Designing a nanobody against a MerR family regulator

The target is a MerR family transcriptional regulator from Candidatus Methanollivieraceae, and the sequence used may be just one domain of it.

Target sequence: MFIRKRSSYPILKVEWEGERLISMQELSFRCKLHPEVIEHYVELDLISPIKYGEKGYLFRESAVDKVRIIQRLRRDLGVNLISAGIILDLLDEIDELKKEVSRLRKMR

Starting nanobody (VHH): QVQLAESGGGLVQAGGSLRLSCAASGRTLDAHKMGWFRQAPGKERDFVAGIKVRVGSTYYADSVKGRFTITRDNYKNTLYLQMDSLKPEDTAVYYCKGLFFNILENIRLVVWGQGTLVTVSS

Here is the predicted structure of the unmutated complex.
Amino acid sequence: MFIRKRSSYPILKVEWEGERLISMQELSFRCKLHPEVIEHYVELDLISPIKYGEKGYLFRESAVDKVRIIQRLRRDLGVNLISAGIILDLLDEIDELKKEVSRLRKMR
Amino acid sequence: QVQLAESGGGLVQAGGSLRLSCAASGRTLDAHKMGWFRQAPGKERDFVAGIKVRVGSTYYADSVKGRFTITRDNYKNTLYLQMDSLKPEDTAVYYCKGLFFNILENIRLVVWGQGTLVTVSS
């Protein structure tokens, strides 16, 4: 079991479309990734920040899940970054289609 | 190779309207999502509006909801941003962004346009 200190961890109360926004530092902390790796993911648009800036990026909290999926695809299945990106894009499209099906069922 | 080119920027009075266009050219790839970002002088580049191309779902920053409308013409491979009830704080360079891929060729591209300036005067 691993014990972790949180005394320097910033708490953000910023929202985007009802979703909490998180800093680069929070994303790095939660995913156990160096900020340089996260910047590389941004350059490849594997994760898409809401704000791009020299003082840092702001991400939707769901970026944590995307980063974790990328790491599992690469570590456990041996998928390269380009293919991991395509898989994430298709998963995103499936989720959107599920929402559209739900909407259409409510319109009956 | 895909290129994006914005047009339609200019000077407009507060309360006015403007329509931005973003034309995609070059190699034909399937767009997954496209959107608009803007950068005011001395500010960071911020998300404005986005569209998930195949489903048609649209997303807007809170600051533009109800005033801006994103649409896409699949025949022309052109993305539009209709901007109504413009305010001086909408003054910025507006950038088009697209994510394109082809699964069979293992191609995934992130493309930005060059930007088009919108100035909203009082």

The target's site includes an acidic helical face bearing D89, D92, E93 and E96, a second acidic patch around E43 and D45, and a strand from I50 to Y52. Numbering runs sequentially along each chain, without an antibody numbering scheme. All structures and effects on binding here are computed from a model of the interface, and none is measured.

Each step makes one substitution in the current lead, which at first is the starting nanobody.

1. Q: Binder H32, in CDR1, rests against target D89. What does H32Y do? A: Predicted affinity is about level, so the current lead stays. Tyrosine keeps the contact and adds a hydrogen bond to the backbone of target D89, with no evident benefit.

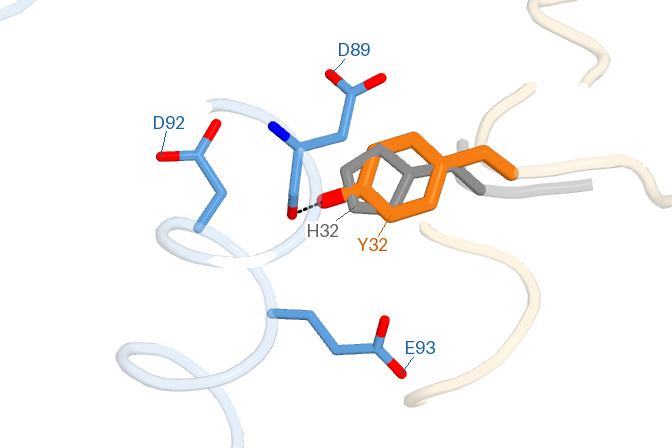
H32Y beside target D89, D92 and E93, with the old side chain in gray, the new one in orange and target residues in blue. In every panel, a dashed line is a polar contact in that particular model; only those that persist from model to model count as bonds in the text.

2. Q: In CDR2, binder Y59 hydrogen-bonds to target E96. How does Y59Q fare? A: The predicted effect is neutral, and tyrosine is kept. Glutamine instead meets target W16 and hydrogen-bonds to target R60, while binder A61 leaves that tryptophan. The gains and losses may cancel.

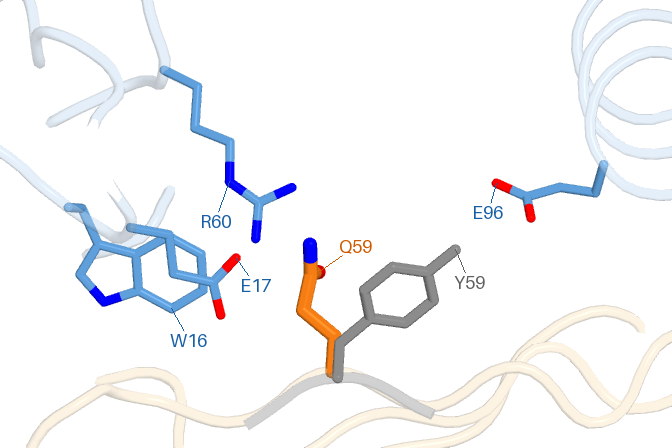
Y59Q with target W16, E17, R60 and E96.

3. Q: Binder F101, in CDR3, lies against target D89 and L90. What follows from F101L? A: Predicted affinity rises, and this becomes the current lead. Leucine only grazes target I86 and D89. Since less contact does better, the bulky ring may have been an awkward fit beside the helix.

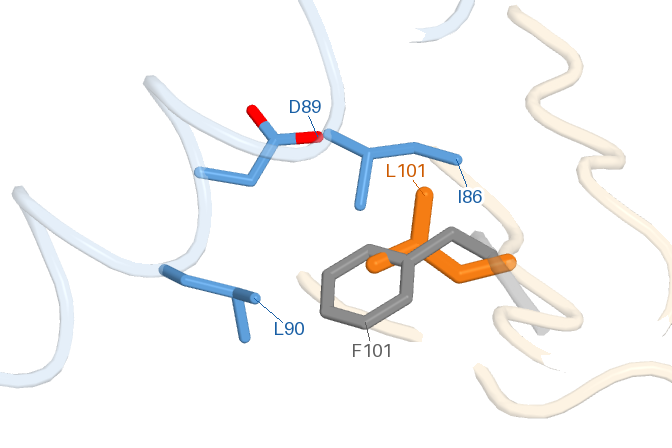
F101L with target I86, D89 and L90.

4. Q: Binder L99, also in CDR3, brushes target D45 and D89. What is the effect of L99E? A: The variant underperforms in silico and is dropped. Glutamate puts a negative charge near target D89, so repulsion is a likely cause. Among other shifts, binder K33 loses its salt bridge to target D45 and approaches the like-charged target K66.

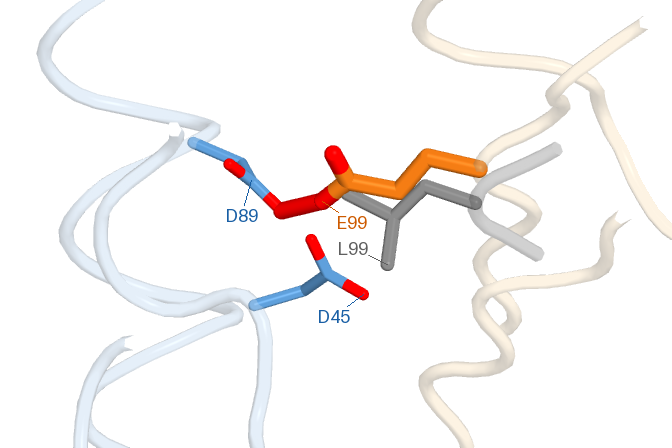
L99E with target D45 and D89.

5. Q: In CDR2, binder V55 touches target E96 and L97. Does V55L make a difference? A: The two designs are computed to bind about equally, and valine stays. Leucine meets the same target residues, so its extra carbon seems to add little.

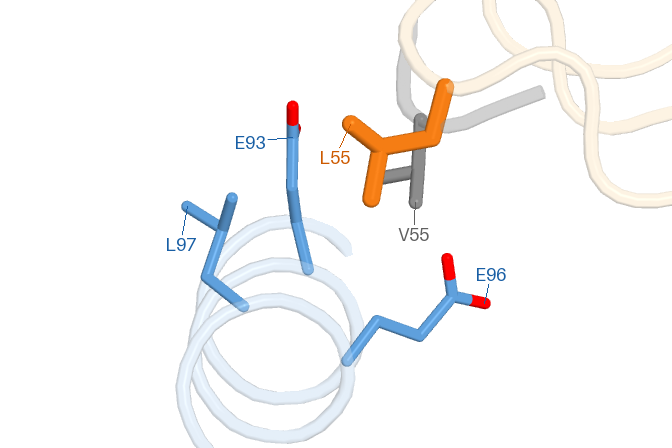
V55L with target E93, E96 and L97.

6. Q: Binder L99 makes only glancing contact with target D45 and D89. What happens with L99A? A: The predicted effect is strongly positive, and this design takes over as the current lead. Alanine sits against target D45. Binder H32 gains a hydrogen bond to target D89, and binder R108 gains contact with target L44 and L46, although some contacts go, including binder K97's salt bridge to target D45. A smaller side chain probably lets the surrounding residues settle more snugly.

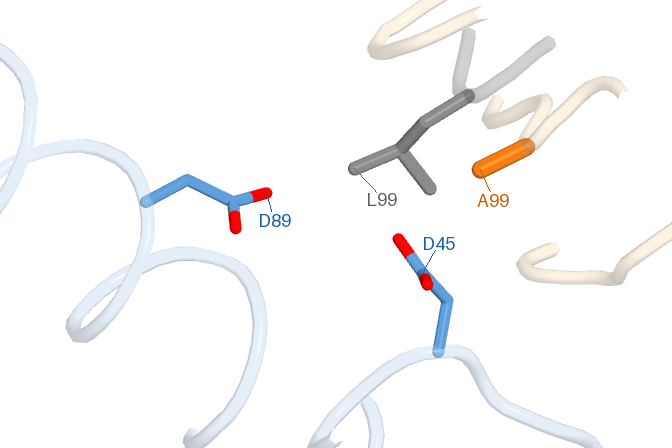
L99A with target D45 and D89.

7. Q: Binder R54, in CDR2, lies along target E93 and forms a salt bridge with it. What does R54Y bring? A: It is expected to be a weaker binder, so arginine remains. Tyrosine still touches target E93 but cannot pair with its charge, which plausibly explains the decline. A backbone hydrogen bond between binder V110 and target E43 also disappears.

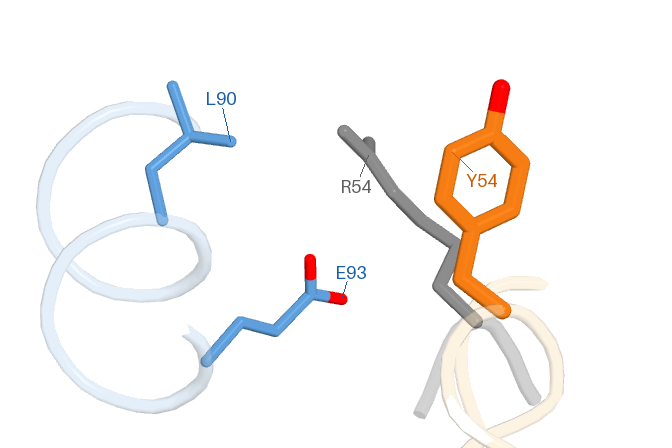
R54Y with target L90 and E93.

8. Q: In the current lead, binder L101 just reaches target D89. How does L101N compare? A: Predicted affinity holds steady, and leucine is retained. Asparagine lightly touches target I86 and D89, suggesting that this position need not be hydrophobic. The backbone bond from binder V110 to target E43 is lost here too, without apparent cost.

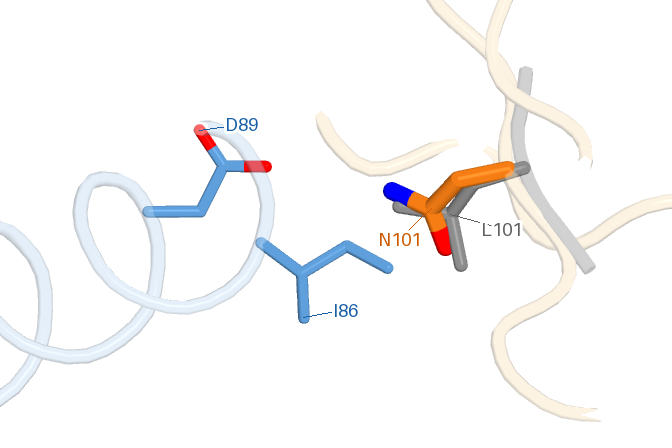
L101N with target I86 and D89.

9. Q: Binder A99 sits against target D45. What comes of A99H? A: Predicted affinity falls sharply, and alanine stays. Histidine contacts target D89 and hydrogen-bonds to it, but binder H32 switches its own bond from that aspartate to target E93, and binder K33 loses its salt bridge to target D45. The ring probably crowds a spot that suits a small residue, and one new bond does not make up for that.

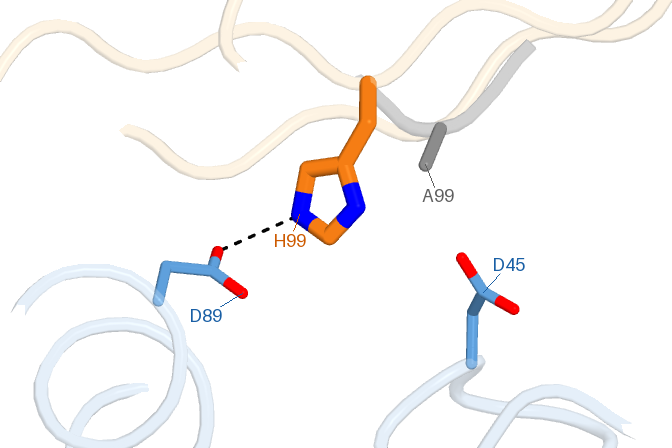
A99H with target D45 and D89.

10. Q: Binder L101 has only a light contact with target D89. What does L101R change? A: The predicted effect is negligible, leaving the current lead in place. Arginine forms a salt bridge with target D89. That aspartate already pairs with binder R108, which may be why another positive partner adds so little.

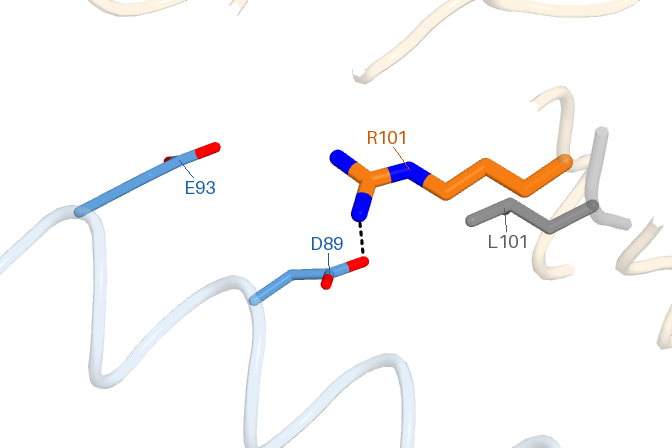
L101R with target D89 and E93.

11. Q: In CDR3, binder L109 skims target E43. How does L109F perform? A: It scores level with the current lead in silico and is not adopted. Phenylalanine is just as peripheral, so its size probably matters little. Binder K97 regains its salt bridge to target D45, to no visible advantage.

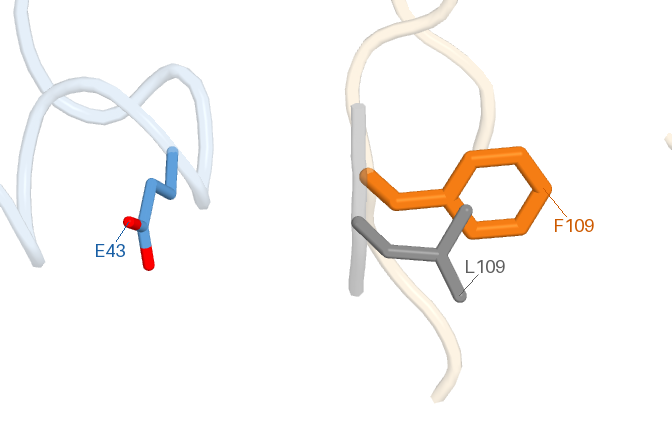
L109F with target E43.

12. Q: Binder K52, in CDR2, contacts target E96 and forms a salt bridge with it. What is the result of K52Y? A: The predicted effect is negative, so lysine is kept. Tyrosine preserves the contact but gives up the charge pairing, a likely cost on this acidic helix. Other contacts rearrange too, with binder K33 trading its salt bridge to target D45 for one to target D92.

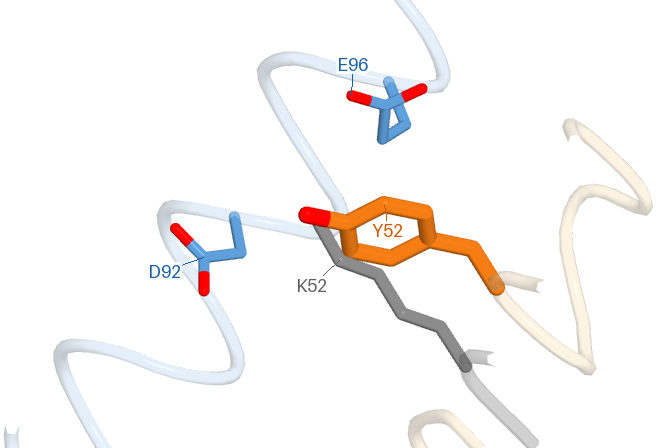
K52Y with target D92 and E96.

13. Q: Binder V110, in CDR3, rests on target D45 and shares a backbone hydrogen bond with target E43. What about V110I? A: The variant is expected to be a much weaker binder and is set aside. Isoleucine still touches target D45, but the backbone bond goes, as do binder A99's contact with target D45 and binder H32's bond to target D89. One added carbon may be enough to unseat the loop.

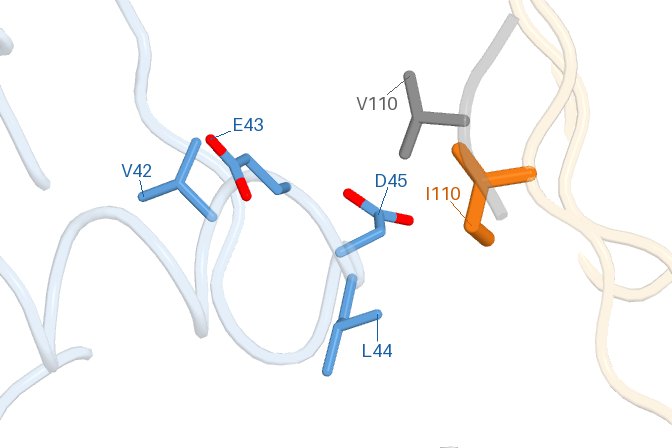
V110I with target V42, E43, L44 and D45.

14. Q: Binder R54 makes its contact and salt bridge with target E93. Where does R54W leave the design? A: It scores below the current lead in silico, and arginine again remains. Tryptophan spreads across target D89 and E93 without a salt bridge, and binder V110 loses its backbone bond to target E43. As with tyrosine, an aromatic surface seems a poor exchange for the positive charge.

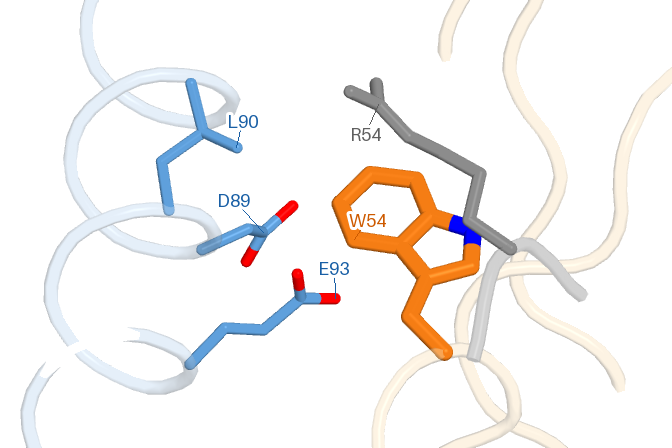
R54W with target D89, L90 and E93.

15. Q: Binder V110 touches target D45 and bonds through its backbone to target E43. What does V110P do? A: Predicted affinity falls, so valine is retained. Proline, which has no backbone NH to donate, keeps the contact but loses the bond. As with isoleucine, binder A99 parts from target D45, suggesting that valine helps seat the loop. The contacts do not explain why proline costs less than isoleucine.

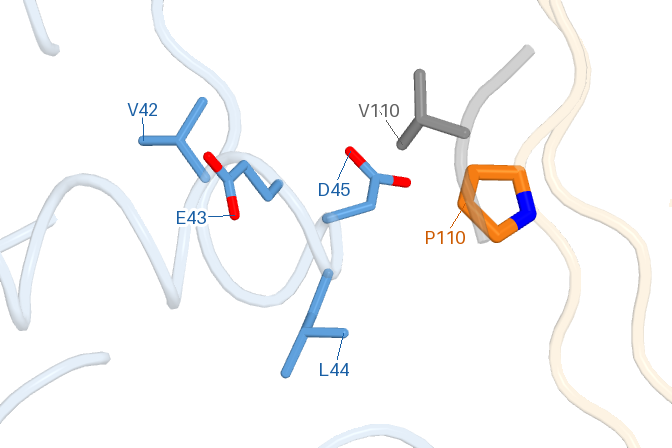
V110P with target V42, E43, L44 and D45.

16. Q: Binder R108, in CDR3, forms a salt bridge with target D89, hydrogen-bonds to the backbone of target L44 and D45, and lies against target L44, L46, I82 and G85. How does R108Q fare? A: It underperforms by a wide margin in silico and is discarded. Glutamine keeps only the bond to target L44 and contact with target L44 and I82. Binder K52 also loses its salt bridge to target E96. Shorter and uncharged, glutamine apparently cannot tie the two acidic regions together as arginine does.

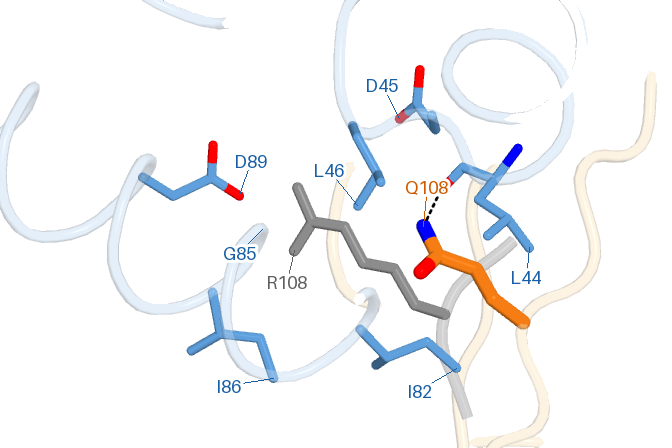
R108Q with target L44, D45, L46, I82, G85, I86 and D89.

The best design overall comes from step 6 and carries F101L and L99A. It is predicted to bind far more strongly than the starting nanobody, and its interface is modelled with confidence.

Final sequence: QVQLAESGGGLVQAGGSLRLSCAASGRTLDAHKMGWFRQAPGKERDFVAGIKVRVGSTYYADSVKGRFTITRDNYKNTLYLQMDSLKPEDTAVYYCKGAFLNILENIRLVVWGQGTLVTVSS

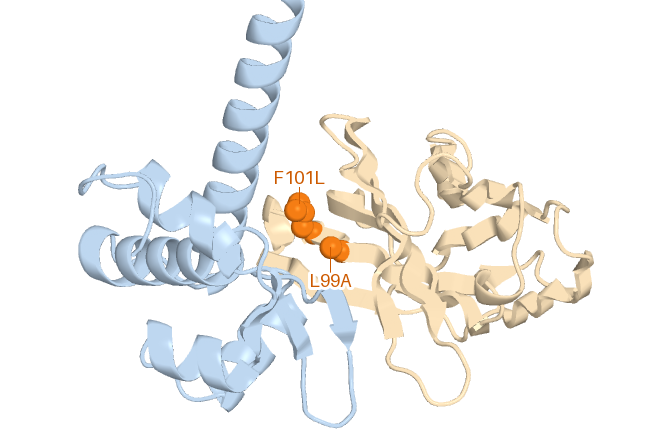
The whole final complex, with the target in pale blue, the binder in pale orange and the side chains that differ from the start as orange spheres.

For this target, the predictions favor well-placed positive charges and a compact CDR3. Arginine at binder 108 links target D89 to the backbone of target L44 and D45, while binder K52 and R54 pair with target E96 and E93. Beside target D45, the predictions prefer alanine at binder 99 and valine at binder 110. Binder 101 accepts leucine, asparagine or arginine about equally, and the substitutions tried at binder 32, 55, 59 and 109 make little predicted difference.

In the model, binder framework residues F37, R45, D46, F47 and W112 also hold the target strand from I50 to Y52, through backbone hydrogen bonds, side-chain contact and a salt bridge, though no step tests them.

The predictions argue against bulk or negative charge at binder 99, phenylalanine at 101, isoleucine or proline at 110, glutamine at 108, and aromatic replacements for the charges at 52 and 54. On this surface, they reward a good fit more than an extra hydrogen bond or salt bridge.